Researcher: The target is a DUF6922 domain-containing protein from the Microgenomates group.

Target sequence: MANKLPRRFAKYFWDVDPKKIDLVVNDDYVIKRMLDLSETSGIKWLLKRYGVAKIKQVLRHSRGIKRKTAWFWMNVLNLPKEEIKCLRTPYQSTPFGV

Starting minibinder: DDIESLSPEARARLEEGILEIWQALLEHADSSKEEIRRAARRVLRRWLRRVRRSGSPSVRREADVLARRLRKGVLAWLDDAYDQ

Modeller: Every structure and effect described here comes from a computational prediction, not a measurement.

Researcher: Binder Trp22, in the first helix, hydrogen-bonds to the backbone of target Ser38 and rests against Thr40, Ile43 and Phe72. Does Trp22Arg damage binding?

Modeller: It doesn't; predicted binding improves, and this mutant becomes the reference. Arg22 hydrogen-bonds to the target backbone at both Leu35 and Ser38, and lies against Ile43, Phe72 and Trp73. Arginine probably suits this site because its stem can cover nonpolar surface while its tip donates hydrogen bonds to backbone carbonyls.

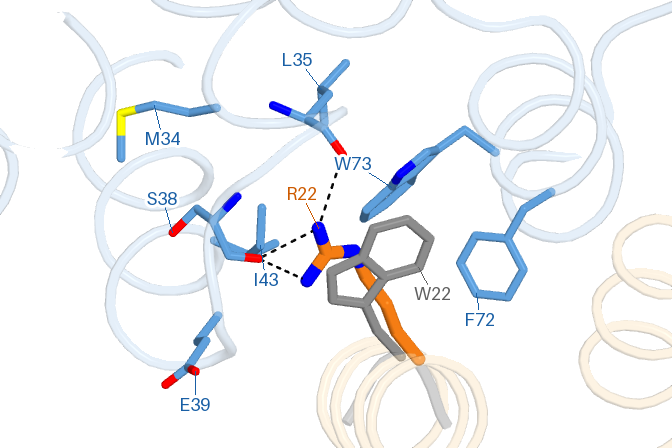
Trp22Arg near target Leu35, Ser38, Ile43, Phe72 and Trp73, with the old side chain gray, the new one orange and target residues blue. These views use one predicted model apiece and draw its polar contacts as dashes; the text follows the consensus of the predictions, so the two can differ.

Researcher: Binder Leu19 sits against target Thr40, Ile43 and Lys44. In the third helix, Leu70 grazes target Val76, while Trp77 contacts Lys68 and Phe72. With Leu19Glu, Leu70Gln and Trp77Phe together, does the mutant bind better or worse than the reference?

Modeller: Far worse in the prediction, with no reliable bound arrangement. Putting a charge against target Ile43 could be costly, as could shrinking the aromatic ring, but the changes can't be separated.

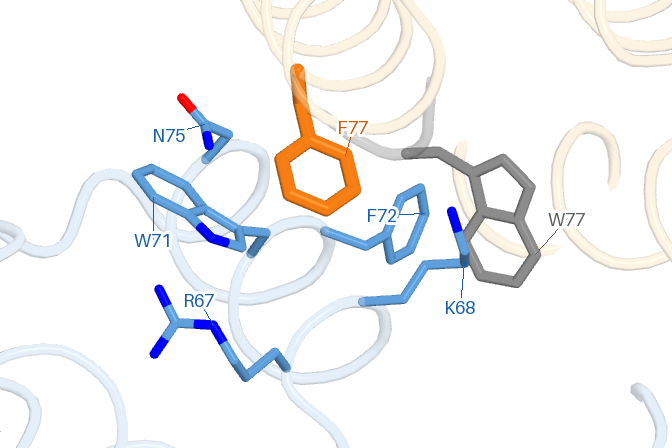
Trp77Phe, overlaid on the earlier design's pose, near target Lys68, Trp71 and Phe72.

Researcher: Would Leu70Tyr alone, at that light contact with target Val76, count as affinity-maturing?

Modeller: No, it sharply erodes predicted affinity. Tyr70 makes fuller contact with target Val76, but binder Ile21 leaves target Phe72, and binder Trp77 loses its backbone hydrogen bond to target Lys68. The bulky ring may disturb how the helices sit.

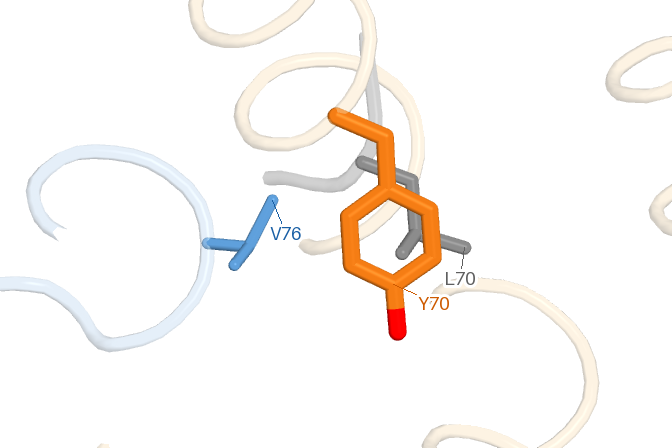
Leu70Tyr beside target Val76.

Researcher: Binder Glu4, in the opening loop, bonds to the backbone of target Ala53. Ile18 lies against target Phe72, Trp73 and Val76, and Arg69 bonds to that valine's backbone. Would Glu4Tyr, Ile18Met and Arg69Gln leave binding unaffected?

Modeller: No, predicted binding drops steeply, and the model finds no convincing complex. Flexible methionine may fit the hydrophobic patch less well, or glutamine may fall short of the backbone, but neither is tested alone.

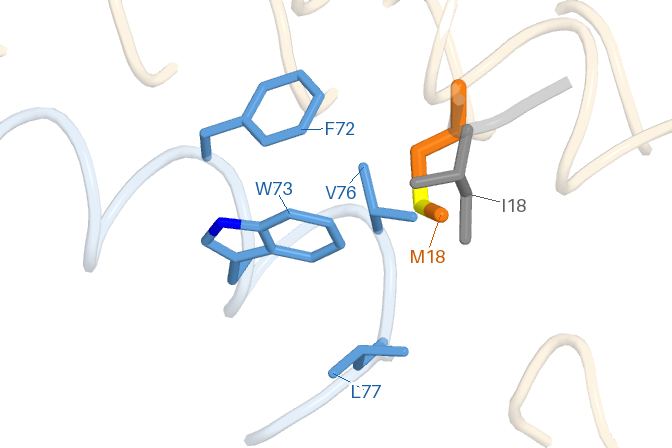
Ile18Met among target Phe72, Trp73, Val76 and Leu77.

Researcher: I'm worried Arg69Asp, Leu70Asp and Ala76Val might wreck binding. Binder Arg69 and Leu70 both meet target Val76, and binder Ala76 sits against target Trp71 and Asn75. Should I be?

Modeller: Yes, binding is predicted to worsen greatly, leaving no trustworthy pose. Aspartate cannot donate arginine's hydrogen bond, charges suit a valine neighbour poorly, and a branched side chain may crowd target Trp71. Any of these could contribute.

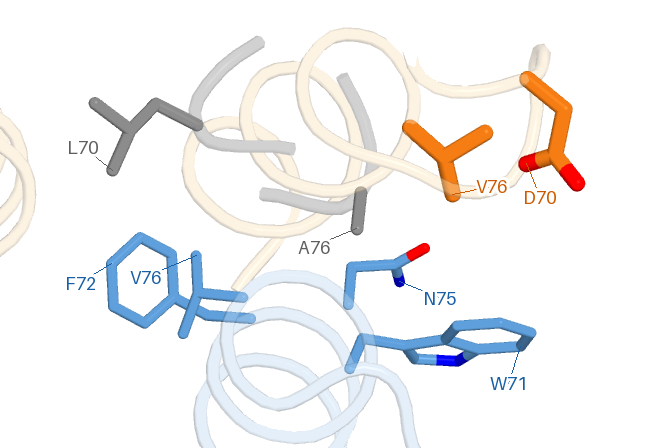
Ala76Val and Leu70Asp, overlaid on the earlier design's pose, near target Trp71, Asn75 and Val76.

Researcher: Binder Lys72 touches target Asn75, while Asp80 and Ala81 have no consistent target contact. Assess whether Lys72Arg, Asp80Ala and Ala81Gln damage binding.

Modeller: They don't; modelled binding improves, making this the new reference. Arg72 stays against target Asn75 and adds a hydrogen bond to Asn78. Ala80 settles against target Lys68 and Trp71, perhaps because a small nonpolar group fits there more easily than a carboxylate. Gln81 finds no steady partner in this model. The gain belongs to the set.

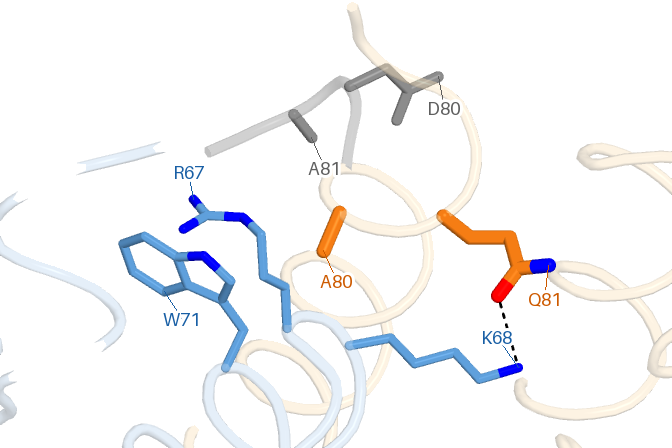
Asp80Ala and Ala81Gln, with the old binder overlaid on the new pose, near target Arg67, Lys68 and Trp71.

Researcher: Binder Leu66 makes no lasting target contact, and Trp77 leans on target Lys68 and Phe72. With Leu66Gln and Trp77Tyr, is binding better or worse?

Modeller: Neither; predicted binding is about equal, so the reference stands. Tyr77 keeps the same partners, suggesting another aromatic ring can do the job. Gln66 stays off the target, and binder Glu4 loses contact with target Ala53 at no evident cost.

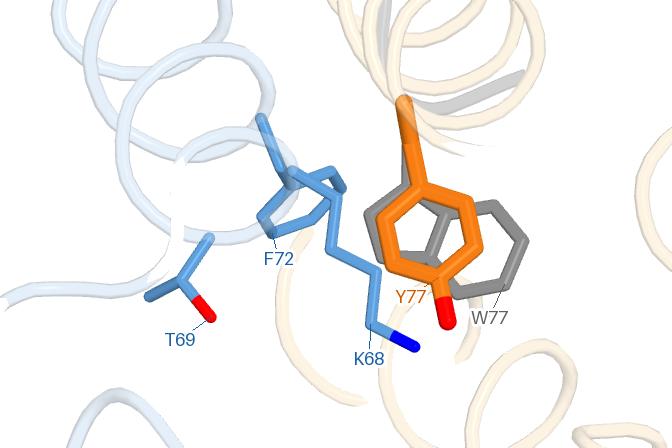
Trp77Tyr near target Lys68, Thr69 and Phe72.

Researcher: Binder Ile36, in the second helix, has no regular contact with the target. Would Ile36Gln mature affinity?

Modeller: No, computed affinity stays flat, and the change isn't kept. Gln36 is also away from the interface, which probably explains the tolerance.

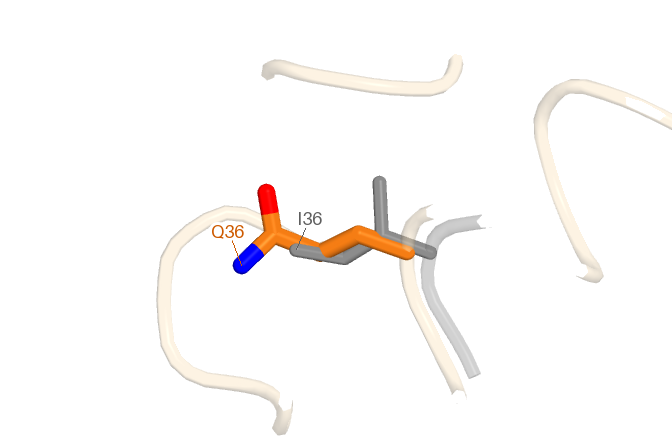
Ile36Gln, with no target residue close enough to draw.

Researcher: Binder Arg22 bonds to the backbone of target Leu35 and Ser38, and Ala80 nestles against target Lys68 and Trp71. Is it true that Arg22Gly with Ala80Ser would leave binding unaffected?

Modeller: No, expected binding falls heavily, and the binder can't be placed with confidence. Glycine removes the side chain that made those bonds and can destabilize a helix. That is a plausible cause, though the more polar Ser80 may share the blame.

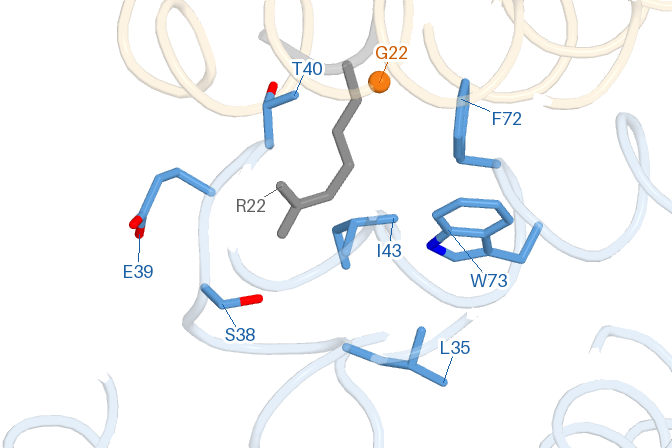
Arg22Gly near target Leu35, Ser38, Ile43, Phe72 and Trp73.

Researcher: Binder Leu26 just brushes target Ser38, and Leu66 is off the interface. Should I worry about Leu26Met with Leu66Gln?

Modeller: No, the pair is predicted to enhance binding and becomes the reference. Met26 lightly touches target Asp36, Leu37 and Ser38, Gln66 still has no steady contact, and binder Glu4 shifts from target Ala53 to Lys56. Methionine's reach may help, since Leu66Gln brought no gain alongside Trp77Tyr, but such faint contacts don't settle it.

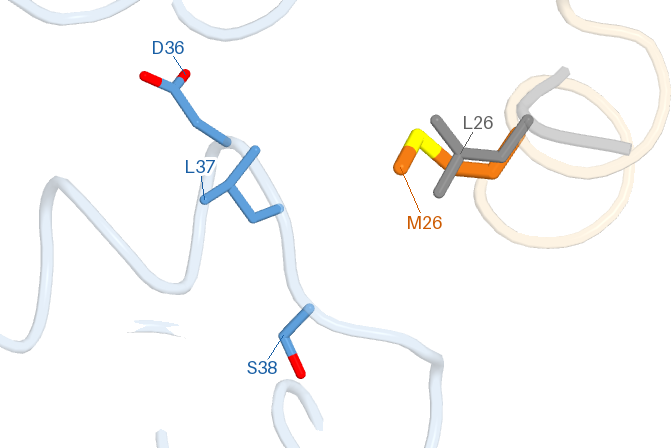
Leu26Met near target Asp36, Leu37 and Ser38.

Researcher: Binder Arg69 bonds to the backbone of target Val76, while Arg72 touches target Asn75 and bonds to Asn78. Do Arg69Ser and Arg72Tyr damage binding?

Modeller: They do; predicted binding suffers badly, and no credible pose emerges. Both long, charged hydrogen-bond donors disappear from this end of the target helix. Serine may be too short or tyrosine too bulky.

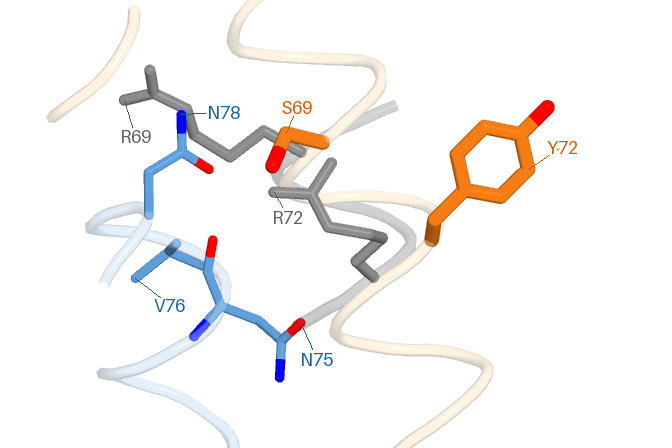
Arg72Tyr and Arg69Ser, overlaid on the earlier design's pose, near target Asn75, Val76 and Asn78.

Researcher: In the binder's first helix, Arg11 skims target Val52, Leu19 contacts Thr40, Ile43 and Lys44, and Leu25 meets Phe72. Tell me whether a mutant carrying Arg11Lys, Leu19Ile and Leu25Phe holds the target more or less tightly than the reference.

Modeller: Much less tightly, by prediction. Lys11 rests on target Val52, Phe25 stays on Phe72, and Ile19 trades Ile43 for Leu47. Binder Arg72 also loses its bond to target Asn78, though contacts appear elsewhere. Altered side-chain shapes may shift the helix, but the contacts don't clearly explain so large a loss.

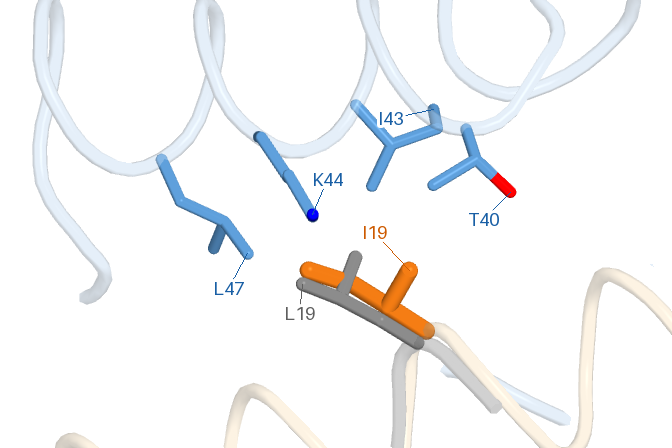
Leu19Ile near target Thr40, Ile43, Lys44 and Leu47.

Researcher: Binder Glu4 forms a salt bridge with target Lys56, Glu15 barely reaches Val52, and Arg69 bonds to the Val76 backbone. Would Glu4Gln, Glu15Gln and Arg69His mature affinity?

Modeller: No, modelled affinity erodes severely, with no dependable bound structure. Neutral glutamine can't form the salt bridge, and histidine lacks arginine's reach, so either loss might matter.

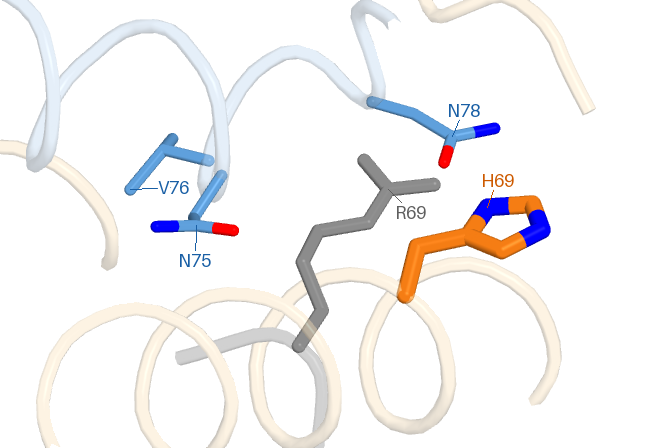
Arg69His near target Asn75, Val76 and Asn78.

Researcher: Would Arg72Ala alone, removing the binder side chain that touches target Asn75 and bonds to Asn78, leave binding unaffected?

Modeller: Yes, essentially unaffected in the prediction, and the reference keeps Arg72. Ala72 still touches target Asn75. The bond to Asn78 goes, as does binder Arg69's bond to the target Val76 backbone, so neither seems essential. If Arg69 matters, it may be through its packing or charge.

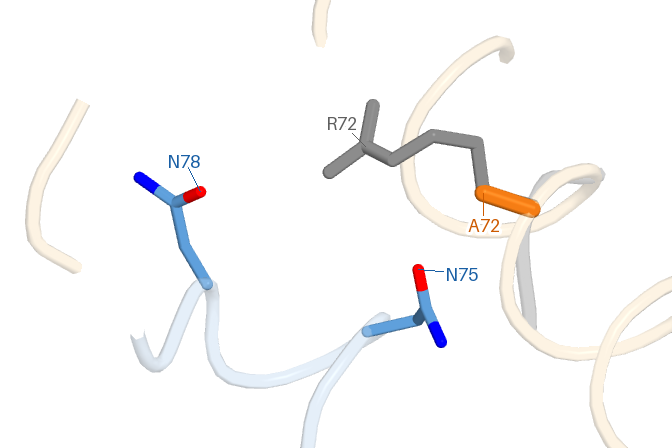
Arg72Ala beside target Asn75 and Asn78.

Researcher: Binder Gln23 hydrogen-bonds to target Thr40. Should I worry that Gln23Asn will wreck binding?

Modeller: No, it seems to leave predicted binding alone, and isn't carried forward. The shorter amide still bonds to target Thr40, which is probably enough.

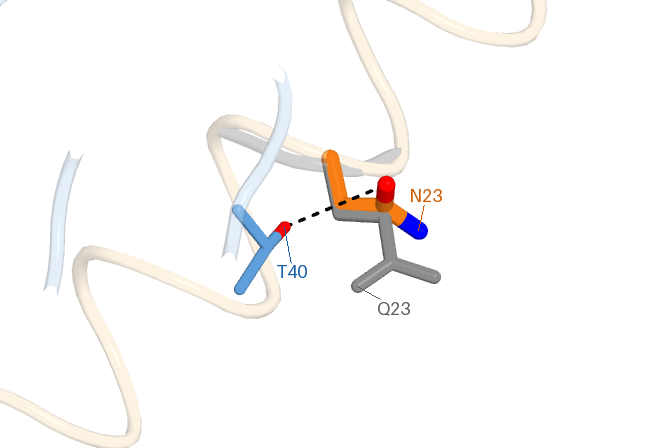
Gln23Asn beside target Thr40.

Researcher: Binder Asp2 bonds to target Asn78, Arg69 lies against Val76 and bonds to its backbone, and Gln81 now bonds to Lys68. Assess whether Asp2Leu, Arg69Ser and Gln81Asn damage binding.

Modeller: They do; predicted binding is far weaker. Leu2 only grazes target Lys56, Ser69 leaves Val76 for a hydrogen bond to Asn78, and Asn81 scarcely reaches Lys68. Binder Ala80 also loses contact with target Arg67. The few new contacts apparently don't compensate, and no single change can be blamed.

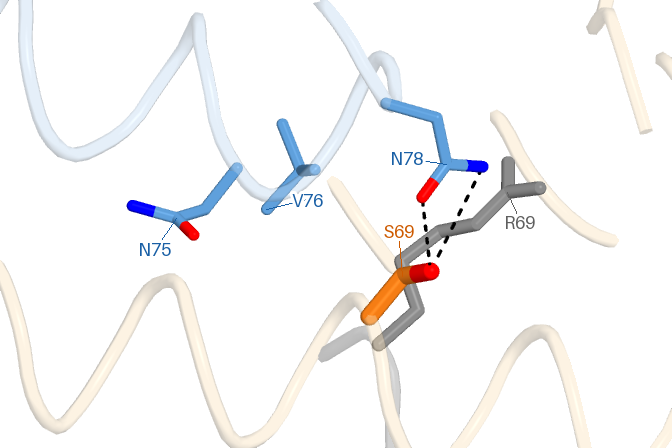
Arg69Ser near target Asn75, Val76 and Asn78.

Researcher: Which design is best overall?

Modeller: The reference carrying Trp22Arg, Leu26Met, Leu66Gln, Lys72Arg, Asp80Ala and Ala81Gln. It is predicted to bind far better than the starting design, with a confidently modelled interface.

Final sequence: DDIESLSPEARARLEEGILEIRQALMEHADSSKEEIRRAARRVLRRWLRRVRRSGSPSVRREADVQARRLRRGVLAWLDAQYDQ

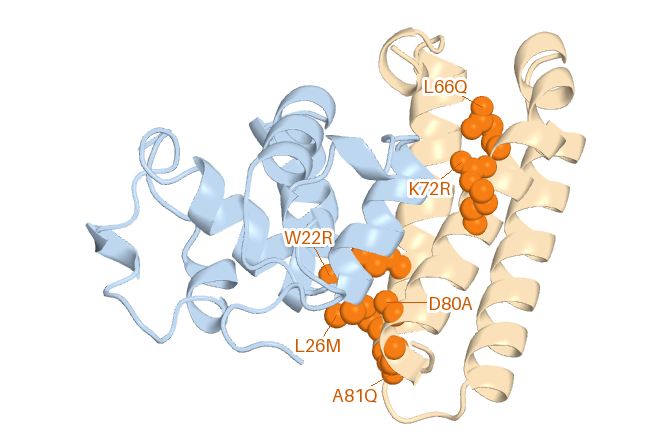
The final complex, with the target pale blue, the binder pale orange and side chains that differ from the start as orange spheres.

Researcher: What does this target want from a binder?

Modeller: The predictions favor a hydrophobic face on the first helix, with binder Ile18, Ile21 and Leu25 around target Phe72, and Leu19 against target Ile43. The clearest single gain is binder Arg22, which combines nonpolar packing with bonds to the target backbone at Leu35 and Ser38. Beside it, either amide works at position 23, and methionine may help at 26.

On the third helix, they favor small residues at binder positions 76 and 80 against target Trp71, and tryptophan or tyrosine at 77. Binder position 72 tolerates alanine. Around the edges, the best design pairs binder Asp2, Glu4 and Gln81 with target Asn78, Lys56 and Lys68, respectively, though their individual worth is untested.

Avoid tyrosine at binder position 70, and be wary of stripping the side chain from 22 or putting a charge at 19. Every mutant replacing binder Arg69 is predicted to bind far worse, so keeping it is prudent, although each carries other changes too.